A binder for this site on the fungal EKC/KEOPS complex subunit BUD32 has a mixed chemical problem to solve. The site's helices and loops place oily and aromatic side chains beside acidic ones, so a partner must cover the greasy parts without stranding the charges. Here that partner is a nanobody, whose three binding loops are called CDR1, CDR2 and CDR3.

Target sequence: MSMTLLGRGANGTVYQLTPFIAVKIARTGPYEEIDHLHEQKVFELLEEQDRIPFLIESFYRTPLSTFLELADEGSVAQHLNRYQERLGPQVLRVTEHLEPLTIRRWMAQLCLAAAGLERIGLTHGDIRPHNMLLDKEWDLKLSDFDRAIGMGEDIPVLTEPFGRRLHDGEDGVSGTYGKSGAHTETFAIGSVFYTLLRGHEPYETERWGRDHDIILMDKFENK

Starting nanobody: QVQLVETGGGLVQAGGSLRLSCVASGGNFDVAVMGWFRQAPGKERDFVAGIIFSNGKIYYQDSVKGRFTISRDNAKNTVYLQMNSLKPEDTAVYYCKAHVPLLTPLNLIIRVWGRGTLVTVSS

Every structure and binding effect described here comes from calculation, not experiment. Residues are numbered sequentially along each chain, without an antibody numbering scheme. Each step changes the nanobody and is compared with the template, the best design up to that point.

## Step 1: V33A/I58E

Q: The binder's Val33, in CDR1, rests against target Pro30, Tyr31 and Ile34, while its Ile58, in CDR2, has no lasting contact. What does V33A/I58E do?

A: Predicted binding is essentially unchanged, and the template stays. Ala33 still meets target Pro30 and Tyr31 but no longer reaches Ile34, and Glu58 finds no partner. A methyl group seems to be enough at position 33.

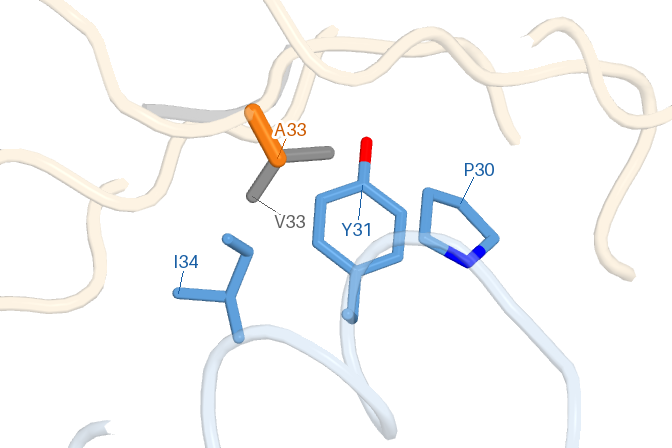
V33A beside target Pro30, Tyr31 and Ile34, with the old side chain gray, the new one orange and the target's residues blue. Each close-up shows one of several predicted models, with close polar atoms joined by dashes; only those that persist from model to model count as bonds in the text.

## Step 2: V33A/K57R

Q: The binder's Lys57, in CDR2, only grazes target Glu33. What happens when V33A/K57R lengthens it and again trims Val33 beside the target's Pro30, Tyr31 and Ile34?

A: This pair is predicted to weaken binding sharply and is dropped. No reliable bound structure emerges, so there are no contacts to explain the loss. Ala33 is tolerated in step 1, which points to Arg57 or the combination without settling the matter.

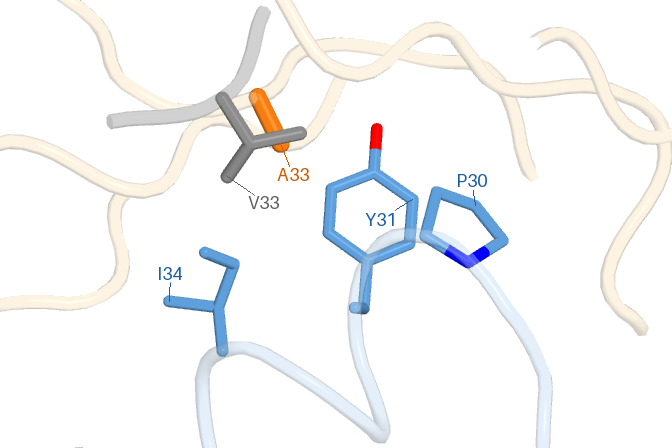
V33A with target Pro30, Tyr31 and Ile34.

## Step 3: P101R

Q: The binder's Pro101 sits in CDR3 and makes no stable contact with the target. Does P101R matter?

A: It is expected to help, and it enters the template. Arg101 has no steady partner either, and the binder's Leu106 loses touch with target Leu45, so the contacts do not explain the gain. Removing proline may free the loop, or positive charge may suit the acidic site.

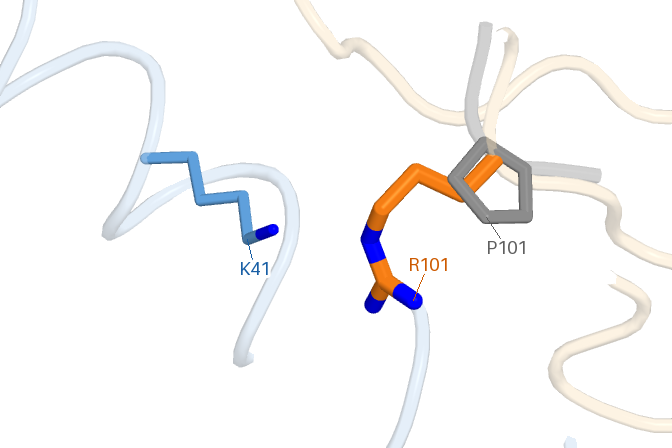
P101R, shown with target Lys41.

## Step 4: L108G/I109L

Q: In the binder's CDR3, Leu108 lies against target His38, Leu45 and Ile149. Its neighbour Ile109 touches target Ile34 and His38, with a backbone hydrogen bond to the latter. How does L108G/I109L fare?

A: It scores about level with the template and is not kept. Gly108 only brushes target His38 and Glu153, and Leu109 keeps the packing without the hydrogen bond. Elsewhere, binder Ile52 meets target Ile34 and binder Tyr59 packs against target Glu33, which may offset the losses.

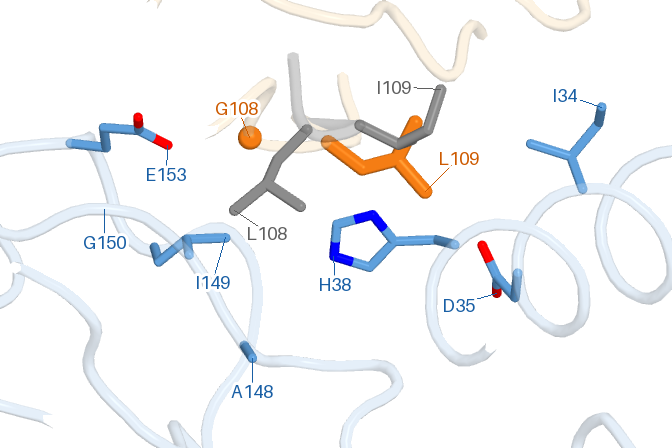
L108G/I109L among target residues including Ile34, His38, Ile149 and Glu153.

## Step 5: G35W

Q: The binder's Gly35, in CDR1, forms a backbone hydrogen bond to target Tyr31. What comes of adding an aromatic side chain with G35W?

A: The change is expected to hurt badly, and the template stands. The variant cannot be placed on the target with confidence. Binder Phe37, Phe47 and Lys97 already surround target Tyr31, and glycine probably leaves the space that this ring needs.

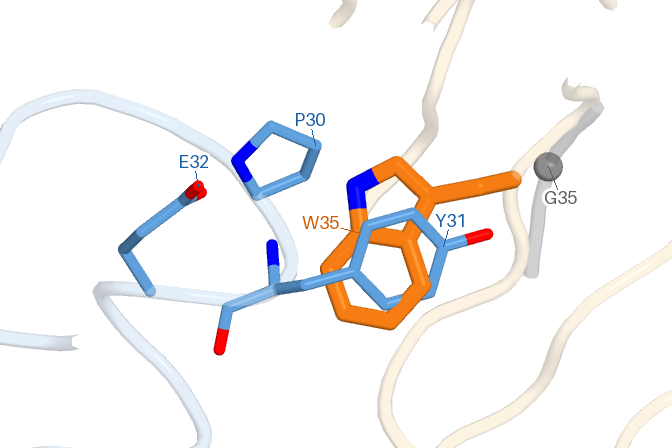
G35W laid onto the template's pose, with target Pro30, Tyr31 and Glu32.

## Step 6: V33A/T104N

Q: Binder Val33 still contacts target Pro30, Tyr31 and Ile34, and binder Thr104, in CDR3, has no regular partner. What is the effect of V33A/T104N?

A: The variant scores above the template, and both changes carry forward. Ala33 retains target Pro30 and Tyr31, while Asn104 lightly touches target Glu153. New packing joins binder Tyr59 to target Thr28, binder His99 to target Ile34, and binder Leu108 to target Lys41. The nanobody may be seated a little better, though neither change can claim the credit alone.

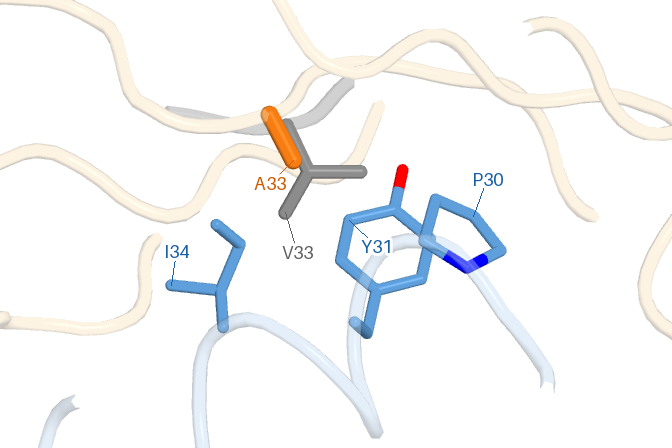
V33A next to target Pro30, Tyr31 and Ile34.

## Step 7: G35R

Q: Binder Gly35 holds target Tyr31 through its backbone, with acidic target residues close by. How does the flexible, positive side chain of G35R do?

A: It scores far below the template and is discarded, with no trustworthy model of the complex. Since tryptophan and arginine differ so much in chemistry, their shared bulk is the likely problem.

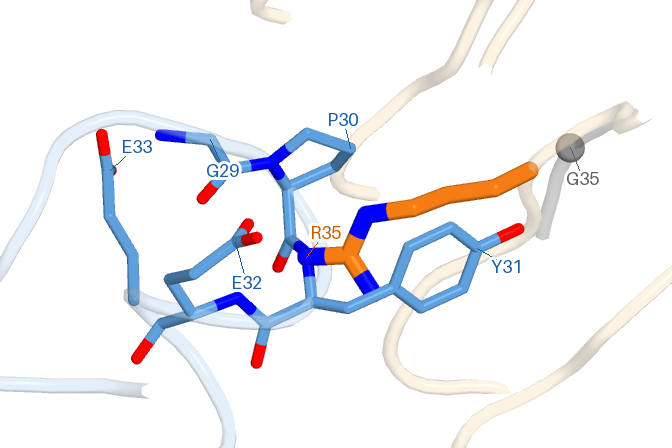
G35R laid onto the template's pose, beside the target stretch from Gly29 to Glu33.

## Step 8: L102F

Q: The binder's Leu102, in CDR3, makes only glancing contact with target Glu153. What does the larger ring of L102F bring?

A: It is predicted to weaken binding, so leucine stays. Phe102 touches the same glutamate just as lightly, leaving the cause unclear. A bigger oily group may simply be a poor neighbour for a carboxylate.

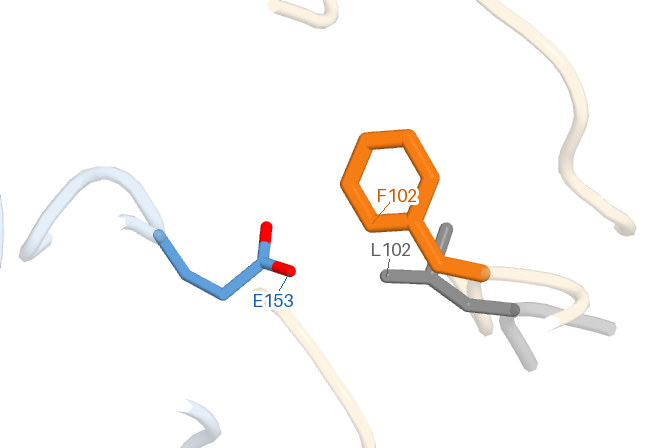
L102F near target Glu153.

## Step 9: M34I/R111Y

Q: Binder Met34, in CDR1, skims target Tyr31. Binder Arg111, in CDR3, forms a salt bridge with target Asp35, hydrogen-bonds to the backbone of Asp146 and lies against Pro156. What follows from M34I/R111Y?

A: A large loss of binding is predicted, and the pair is set aside. No dependable bound arrangement is found. Tyrosine cannot replace the charge pairing with target Asp35, which is a plausible cause, but Ile34 could also disturb the nanobody's own packing.

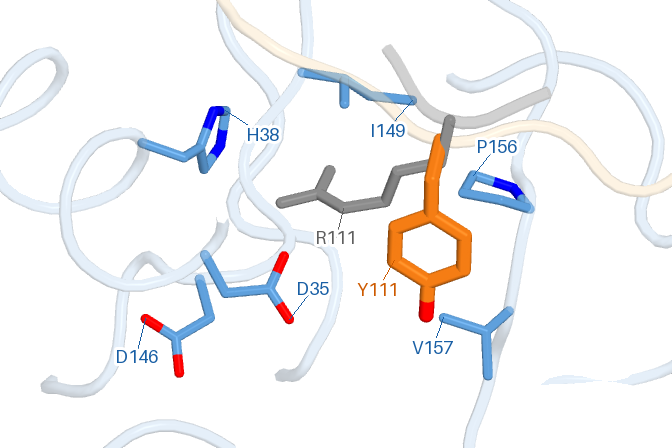
R111Y among target residues including Asp35, Asp146 and Pro156.

## Step 10: I52Y/N104D

Q: The binder's Ile52, in CDR2, leans on target Pro30 and Glu33, and its Asn104 grazes target Glu153. Where does I52Y/N104D land?

A: It falls far below the template in predicted binding and is not adopted. The complex is too uncertain to read contacts from. Tyr52 may crowd target Pro30, and Asp104 may repel target Glu153, but this step cannot separate the two.

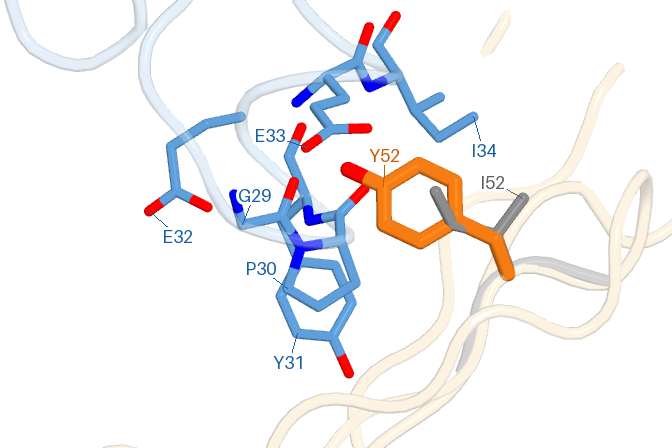
I52Y laid onto the template's pose, with target residues Gly29 through Ile34.

## Step 11: Y59F

Q: Binder Tyr59, in CDR2, covers target Thr28, Gly29, Pro30 and Glu33 and hydrogen-bonds to that glutamate. What happens when Y59F removes its hydroxyl?

A: Little change in binding is expected, and tyrosine remains. Phe59 loses the hydrogen bond but keeps all the packing. The ring apparently matters more than the hydroxyl, perhaps because water can serve the glutamate equally well.

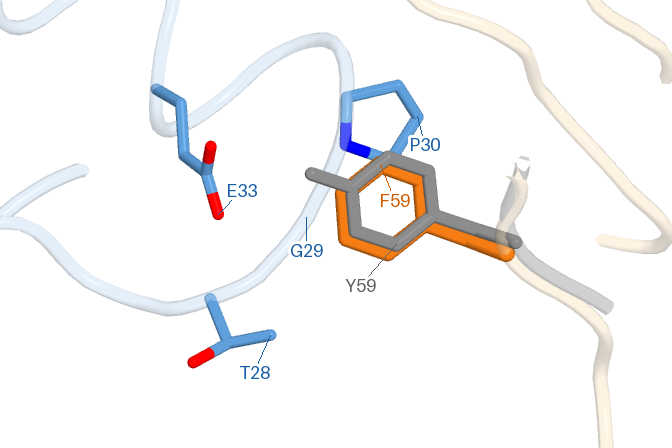
Y59F with target Thr28, Gly29, Pro30 and Glu33.

## Step 12: H99R/I110T

Q: In CDR3, binder His99 packs against target Tyr31 and Ile34 and hydrogen-bonds to Asp35, while binder Ile110 brushes target Glu153. How does H99R/I110T compare?

A: It scores about the same, leaving the template as it is. Arg99 keeps the packing and forms a salt bridge with target Asp35, and Thr110 lightly touches target Ile149, Asp154 and Pro156. Binder Arg111 gains contact with target Val157 but also comes near target Arg147, where repulsion may cancel any benefit.

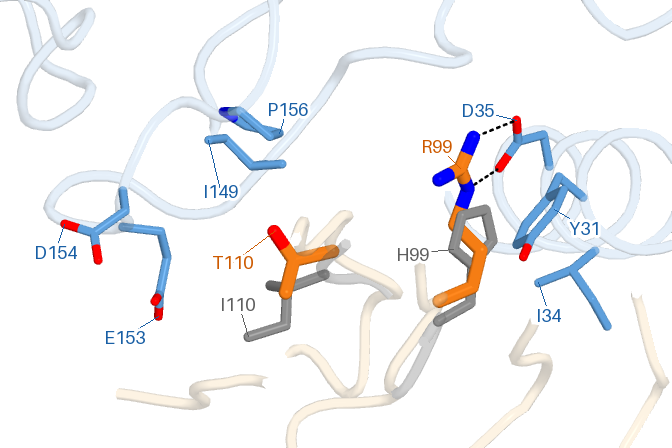
H99R/I110T with target residues including Tyr31, Ile34, Asp35 and Glu153.

## Step 13: P105R/I110Q

Q: Binder Pro105, in CDR3, has no persistent target contact, and binder Ile110 just reaches target Glu153. What does P105R/I110Q do?

A: The pair is predicted to strengthen binding and joins the template. Arg105 hydrogen-bonds to the backbone of target Ile120, while Gln110 has no steady partner. Binder Leu106 regains target Leu45, and binder Leu108 trades target Ile149 for Val42. The new bond may anchor the loop, although the two changes are not tested apart.

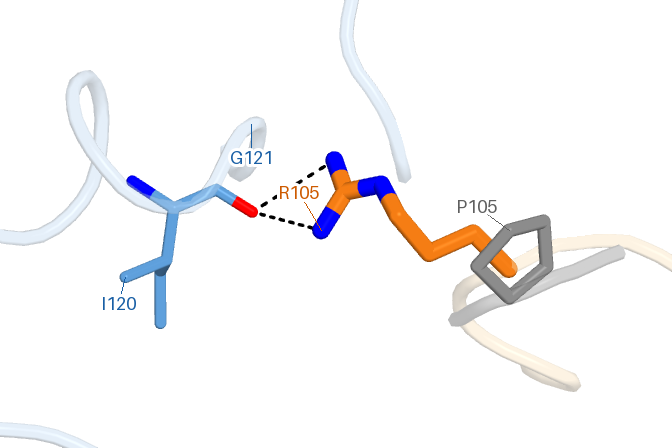
P105R beside target Ile120 and Gly121.

## Step 14: K57R/H99R

Q: Binder Lys57 now forms a salt bridge with target Glu33, and binder His99 still touches target Tyr31 and Ile34 and hydrogen-bonds to Asp35. What results from K57R/H99R?

A: The predicted effect is roughly neutral, so neither change is kept. Arg99 again pairs with target Asp35, but Arg57 only skims target Glu33, and binder Leu108 lets go of target Val42. One salt bridge seems to be traded for another. Arg57 is tolerated here alongside Ala33, so the loss in step 2 appears to depend on the surrounding sequence.

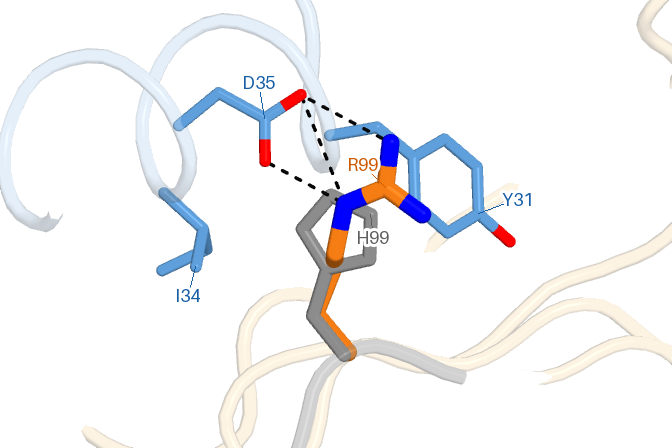
H99R with target Tyr31, Ile34 and Asp35.

## What this target wants

The best design comes from step 13 and carries V33A/P101R/T104N/P105R/I110Q. It scores far above the starting nanobody, and its interface is predicted with confidence.

Final nanobody: QVQLVETGGGLVQAGGSLRLSCVASGGNFDVAAMGWFRQAPGKERDFVAGIIFSNGKIYYQDSVKGRFTISRDNAKNTVYLQMNSLKPEDTAVYYCKAHVRLLNRLNLIQRVWGRGTLVTVSS

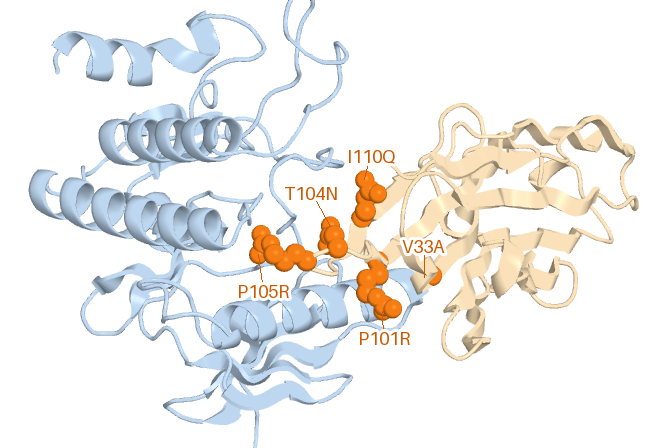
The final complex, with the target pale blue, the binder pale orange and the side chains that differ from the start as orange spheres.

The predictions favor a close fit around target Pro30 and Tyr31. On the binder, that means glycine at 35, a small side chain at 33, and the packing of Phe37, Phe47, Ile52 and Lys97. Position 59 works with either a tyrosine or a phenylalanine ring.

The target's acids are met by polar and positive groups: binder Lys57 at Glu33, and binder His99 and Arg111 at Asp35. Arginine at 99 brings no clear predicted gain. In CDR3, the favored design has arginines in place of prolines at 101 and 105, the latter reaching the target backbone. Binder Leu106, Leu108 and Ile109 cover the target helix from Ile34 to Leu45, though step 4 suggests some freedom at 108 and 109.

Above all, the predictions argue against bulk at binder position 35, and less strongly against phenylalanine at 102. They also disfavor M34I/R111Y and I52Y/N104D as pairs, so keeping Arg111 and Ile52 and avoiding an acid at 104 is the cautious choice.